# Shaping a minibinder against retinol binding protein 1

The surface this binder covers on retinol binding protein 1 is made of helices and neighbouring loops, where hydrophobic side chains lie among charged ones.

Target sequence: MPVDFTGYWKMLANENFEEYLRALDVNVALRKIANLLKPDKEIVQDGDHMIIRTLSTFRNYIMDFQVGKEFEEDLTGIDDRKCMTTVSWDGDKLECVQKGEKEGRGWTQWIEGDELHLEMRVQGVVCKQVFKKVH

The starting binder, a helical protein of 94 residues: SEFTEDDRELIEQNKEIMREKRSGKLSKENRELYRLLVELARFRFSEEEIEKFRRFLEKAGIEVEDEEDVEAHLAVYGLVYGEGDPEEFLEAVQ

Co-folded model of the target and the binder:
Amino acid sequence: MPVDFTGYWKMLANENFEEYLRALDVNVALRKIANLLKPDKEIVQDGDHMIIRTLSTFRNYIMDFQVGKEFEEDLTGIDDRKCMTTVSWDGDKLECVQKGEKEGRGWTQWIEGDELHLEMRVQGVVCKQVFKKVH
Amino acid sequence: SEFTEDDRELIEQNKEIMREKRSGKLSKENRELYRLLVELARFRFSEEEIEKFRRFLEKAGIEVEDEEDVEAHLAVYGLVYGEGDPEEFLEAVQ
């Protein structure tokens, strides 16, 4: 049975996010602001079409992609970069590579019970986030 | 008691924003930072808290040109001190 990320997910944990953002050269004000936020994830999965919405009352970031197909990701509002991004299945996990200026940029997302786990990486820095399913 | 390096950087960025506003030459980057700080203050604090902070700045002799300046200062205060001594913050921003 395929893994289905569809749902509304509320943040439980956000570890090392400021150092992840520092590795992306994010301004100190934005790092501090972002670290105070507890955004939700809203995910709609329809086969290989995936929409991932990172939602807060302050800012939103939205990914809309086909798994396995490279696309240009516009990271305006994060570190204001553009990446050539590919999201692929690795077993039951989504594996993302964000090719661009910063080495080792990408993330891994998976489900454990009713928890969504996200590991974001850049230049050897790792941020770990956990979300709880609401709907 | 002692500001972190990030705290000092944030305080200095806010001071630069205020200098650029007074000179009428606010850069695109600092305009966006200013808007972020104002939005944060409105997200975290009530109108009453913002007004109290305005009076606090006034008593400390810190001149502000408009309400958004108060909000930006309050946002930086909240990010740096949250629970700290506001007198130390006021000294640092002058």

Every structure and outcome here comes from computation, and none from experiment. Each mutant is made from, and compared with, the best design so far, which we call the working design.

## S23A

Does S23A help or harm binding?

Result: Neither, really, in the prediction. Position 23 in binder helix 1 has no steady target contact as serine or alanine, so we keep the starting design.

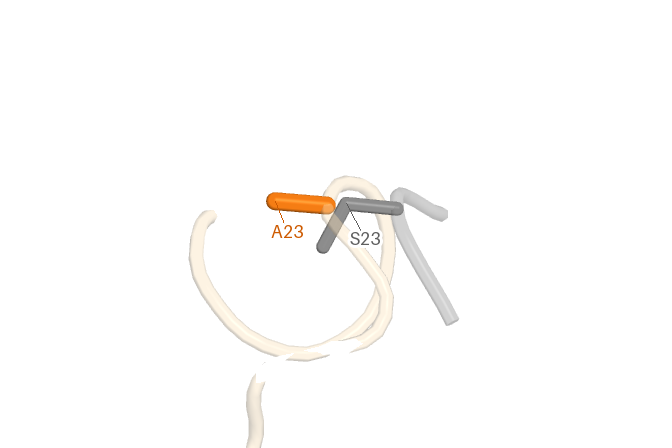
S23A, with the old side chain gray and the new one orange; target residues, blue in close-ups, are too distant to be drawn. Throughout, dashed lines are the polar contacts of just the one model drawn; the discussion ignores those that don't recur across predictions.

## L10R

Does L10R raise binding?

Result: It doesn't; predicted binding falls sharply. L10, in binder helix 1, rests against target V28 and A29, whereas the arginine mutant cannot be placed with confidence. A long, charged side chain probably suits these small hydrophobic partners poorly. Leucine stays.

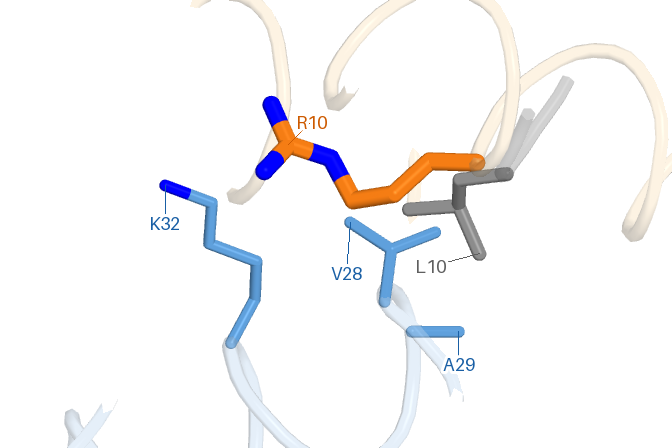
L10R, with target V28, A29 and K32.

## E32N+F43A

Would you regret ordering E32N+F43A?

Result: Probably; predicted binding gets worse. In binder helix 2, E32 has no steady target contact, while F43 leans on target T57. The mutant has no reliable pose, and we cannot separate the lost charge from the lost ring. Neither change is kept.

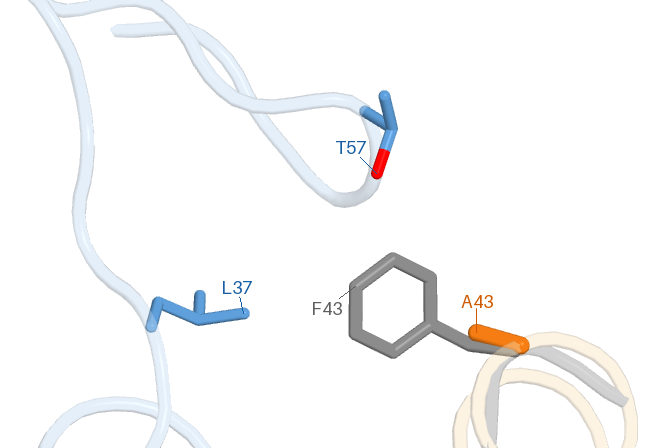
F43A, with the mutant laid onto the earlier design's pose, beside target L37 and T57.

## Q13W+F43H

Does Q13W+F43H help or harm?

Result: It harms predicted binding. Q13, in binder helix 1, hydrogen-bonds to target N27, and binder F43 meets target T57. Bulky tryptophan or more polar histidine could disturb these contacts, but the mutant's placement is too uncertain to tell. We discard it.

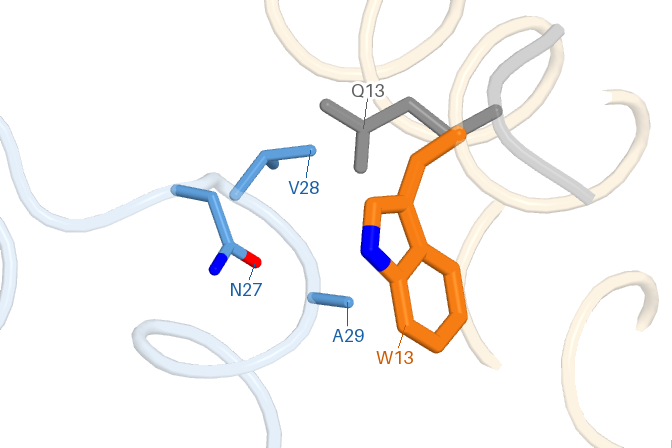
Q13W, with target N27, V28 and A29.

## L40F+F43A

Does L40F+F43A raise binding?

Result: It does, in the prediction. In binder helix 2, L40 touches only target I33, while F40 reaches both I33 and F58. Shrinking binder residue 43 shifts its contact from target T57 to F58, and binder L10 loses target V28.

The new ring may bridge the target's helix and loop while alanine leaves room, though this pair cannot assign the credit. It becomes the working design.

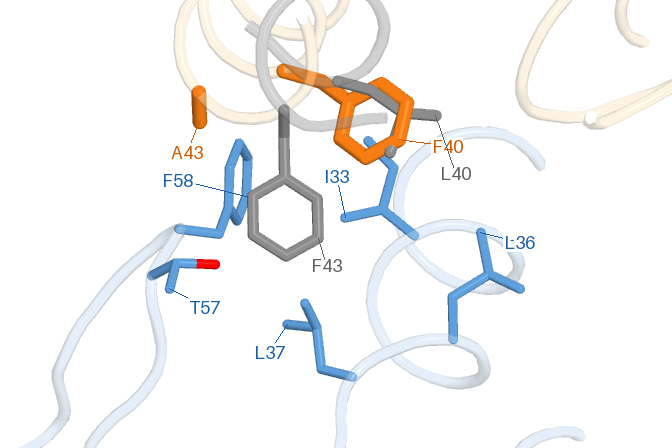
L40F+F43A, with target I33, L36, L37, T57 and F58.

## L36Y+F40M

Is L36Y+F40M an order you would regret?

Result: Probably; modelled binding gets far worse. The binder's L36, in helix 2, nestles among target A29, L30, I33 and F58. Tyrosine keeps only L30 and adds R59. Binder M40 retains target I33, but both it and A43 lose target F58. Together, the mutations seem to dismantle a hydrophobic cluster, and we keep neither.

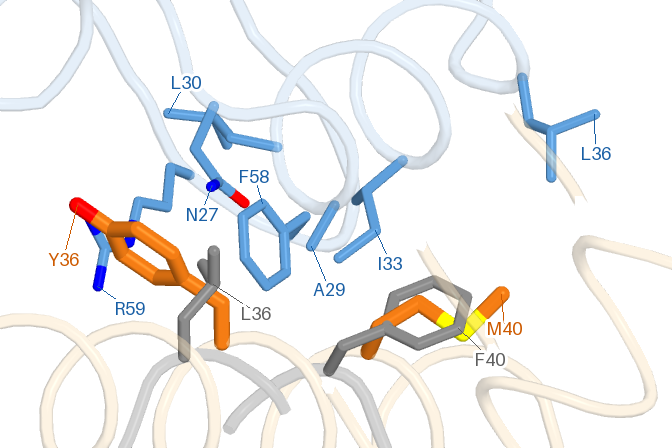
L36Y+F40M, with target residues including A29, L30, I33, F58 and R59.

## E39I+L79D

Is E39I+L79D a help or a harm?

Result: A large harm to predicted binding. In binder helix 2, I39 preserves E39's contact with target F58 but forfeits its salt bridge to R59. In helix 4, D79 loses leucine's hold on target K32 and I33.

Elsewhere, binder D7 loses its salt bridge to target K32, and binder F40 and A43 leave target F58. New contacts, including binder F40 against target K32 and L36, apparently do not compensate. Either mutation could be responsible, and both are dropped.

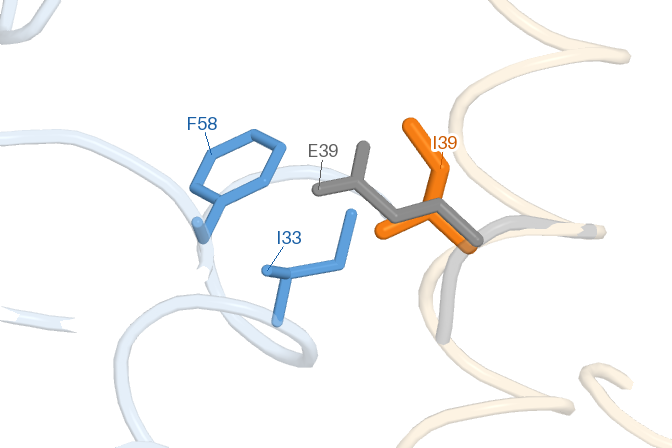
E39I, with the old binder laid onto the new pose, beside target I33 and F58.

## Y81F

Does Y81F strengthen binding?

Result: It doesn't; predicted binding is flat. With or without its hydroxyl, this ring in binder helix 4 makes no lasting target contact. Binder L10 regains target V28 to no evident benefit, so Y81 stays.

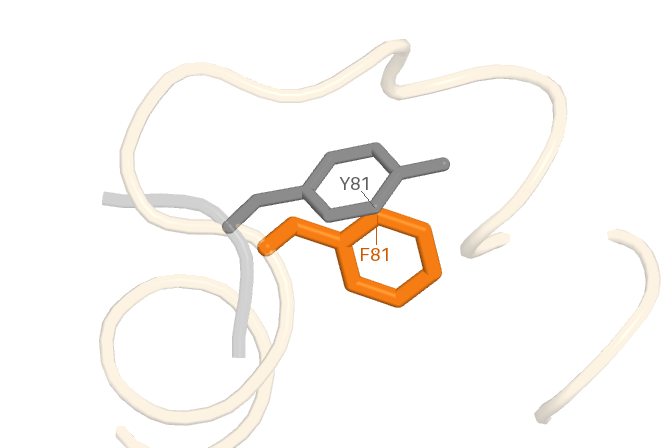
Y81F, with no target residue close enough to draw.

## F40M

Would you be sorry to have ordered F40M?

Result: Probably; computed binding drops steeply. Methionine holds target I33 but loses the ring's contact with F58, as does binder A43. This mutation isolates position 40: a flexible hydrophobic chain seems unable to replace a broad ring spanning both target residues. We keep F40.

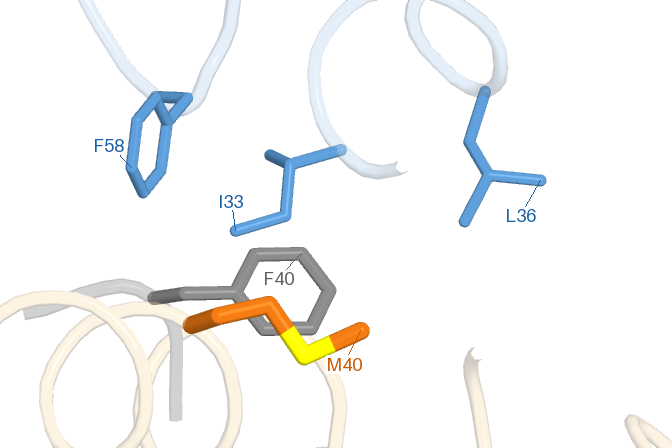
F40M, with target I33, L36 and F58.

## E88A+L90F

Does E88A+L90F help or harm?

Result: Neither; predicted binding is about the same. Both positions lie in binder helix 5 and engage no target residue steadily, before or after. The working design stands.

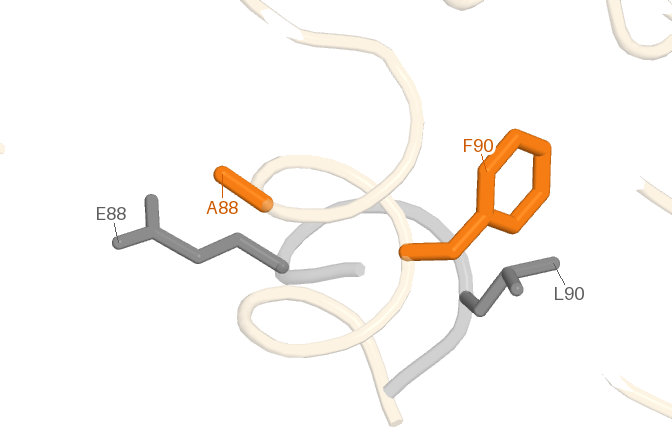
E88A+L90F, with no target residue near enough to show.

## G78L

Does G78L raise binding?

Result: It does, by prediction. G78, in binder helix 4, has no side chain to offer and no steady target contact. Leucine reaches the target's L36, probably extending the buried hydrophobic surface. G78L joins the working design.

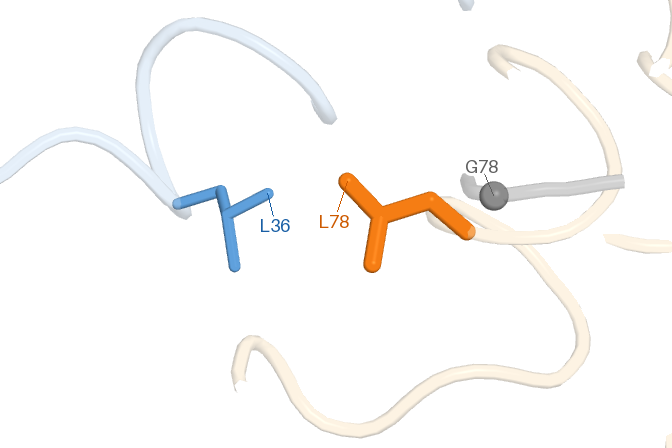
G78L, with target L36.

## R35D+F56L

Would ordering R35D+F56L bring regret?

Result: Not really; modelled binding is essentially unchanged. The charge reverses in binder helix 2 and a ring disappears from helix 3, but neither site holds a target contact in either form. We carry neither forward.

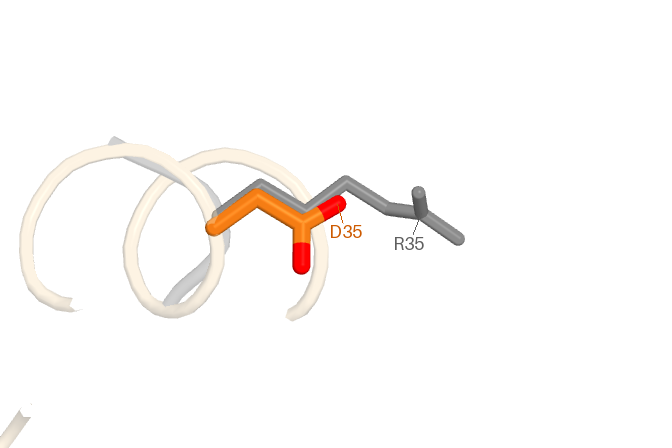
R35D, with no target residue within drawing distance.

## D6Y+L33W

Does D6Y+L33W help or hurt?

Result: It hurts predicted binding badly. D6, in binder helix 1, forms salt bridges with target R22 and R31 and touches V28, though it sits near the like-charged E18. Tyrosine instead lies against target E18 and E19, hydrogen-bonding to E19. In binder helix 2, L33 grazes target A29, whereas W33 meets N27.

Binder E9 gains a salt bridge to target R31 and binder Q13 gains contacts with target N27 and V28, while binder A43 loses target F58. Losing aspartate's charge pairing plausibly outweighs the gains, but tryptophan may share the blame. Both are dropped.

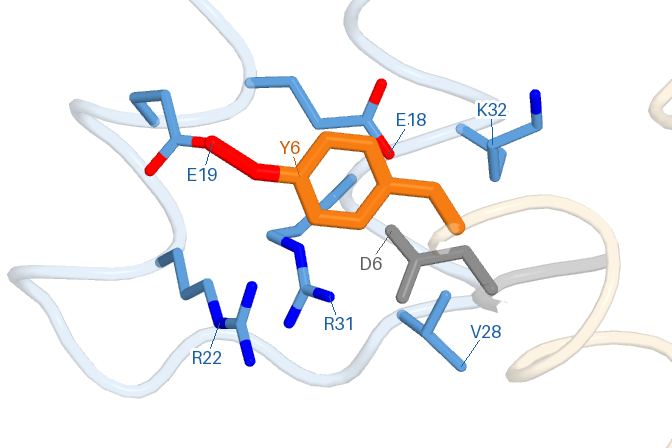
D6Y, with target E18, E19, R22, V28, R31 and K32.

## E39R+L79A

Does E39R+L79A increase binding?

Result: It doesn't; predicted binding is much lower. Binder R39 still touches target F58, but puts a positive charge beside R59, where glutamate makes a salt bridge. Binder A79 only brushes target K32 and L36, where leucine sits against K32 and I33. Binder A43 also loses target F58. Repulsion and reduced packing may both contribute, and we retain E39 and L79.

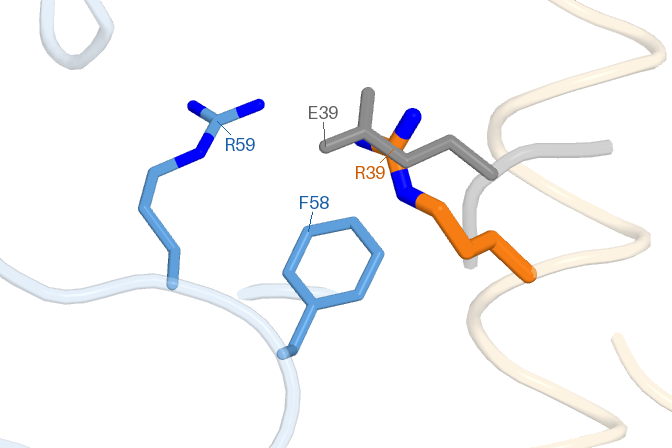
E39R, with target F58 and R59.

## R44I+E83K

Would you regret ordering R44I+E83K?

Result: No, predicted binding improves. In binder helix 2, R44 skims target L36, and I44 skims T57 instead. Binder loop position 83 has no steady target contact with either charge. These contacts do not explain the gain, but both mutations enter the working design.

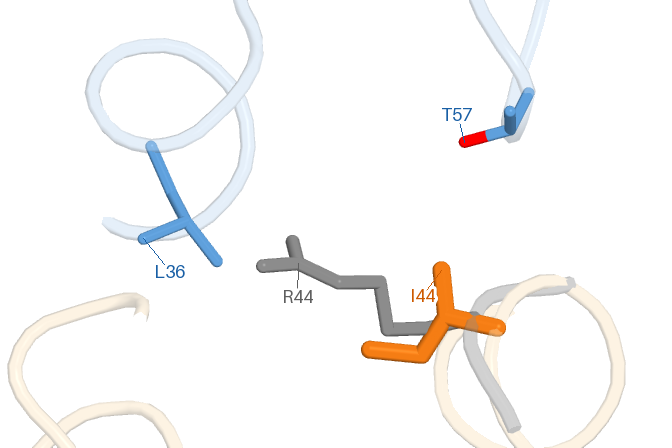
R44I, with target L36 and T57.

## N14H+L78G

Does N14H+L78G help or harm?

Result: It harms predicted binding greatly. Position 14, in binder helix 1, has no steady target partner either way, while glycine at 78 gives up the contact with target L36. Since G78L alone improves the prediction, its reversal is the likelier cause, although histidine is untested alone. We keep N14 and L78.

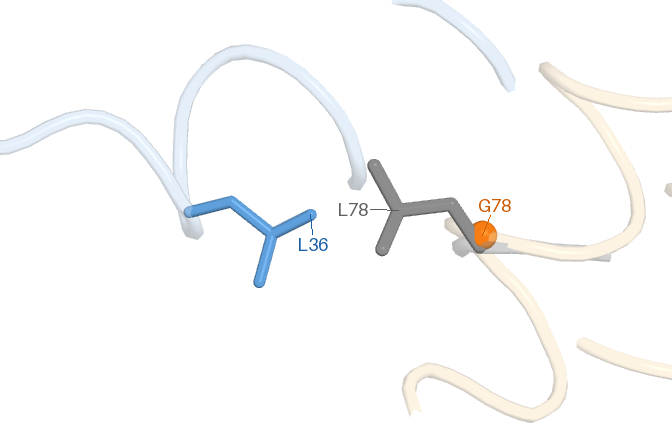
L78G, with target L36.

## What this target wants

The best design overall carries L40F+F43A+R44I+G78L+E83K. It is predicted to bind far better than the start, and its interface is modelled with confidence.

Final sequence: SEFTEDDRELIEQNKEIMREKRSGKLSKENRELYRLLVEFARAIFSEEEIEKFRRFLEKAGIEVEDEEDVEAHLAVYLLVYGKGDPEEFLEAVQ

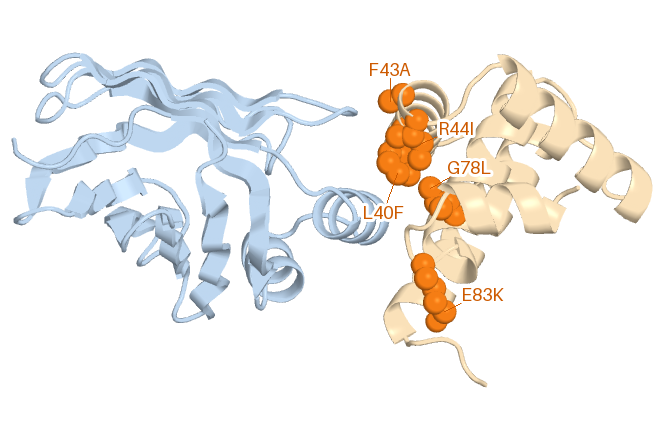
The final complex, with the target pale blue, the binder pale orange and side chains that differ from the start as orange spheres.

The predictions favor a hydrophobic centre around target I33 and F58. Binder position 40 prefers phenylalanine to methionine, working alongside leucine at 36 and a small alanine at 43, whose benefit appears only in company with F40. Binder leucines extend this surface: L10 on target V28 and A29, L78 on target L36, and L79 on target K32 and I33.

At the edges, the favored design sets acidic side chains against the target's basic ones: binder D6 with R22 and R31, D7 with K32, and E39 with R59. Support for binder positions 6, 36, 39 and 79 comes from paired mutations, and for D7 from its modelled contact alone. The pair I44 and K83 is favored without a clear structural reason.

The predictions argue against arginine at binder position 10, glycine at 78, and combinations that strip away the acidic partners or loosen the packing around target F58. Mutations confined to positions without target contacts leave predicted binding about where it is.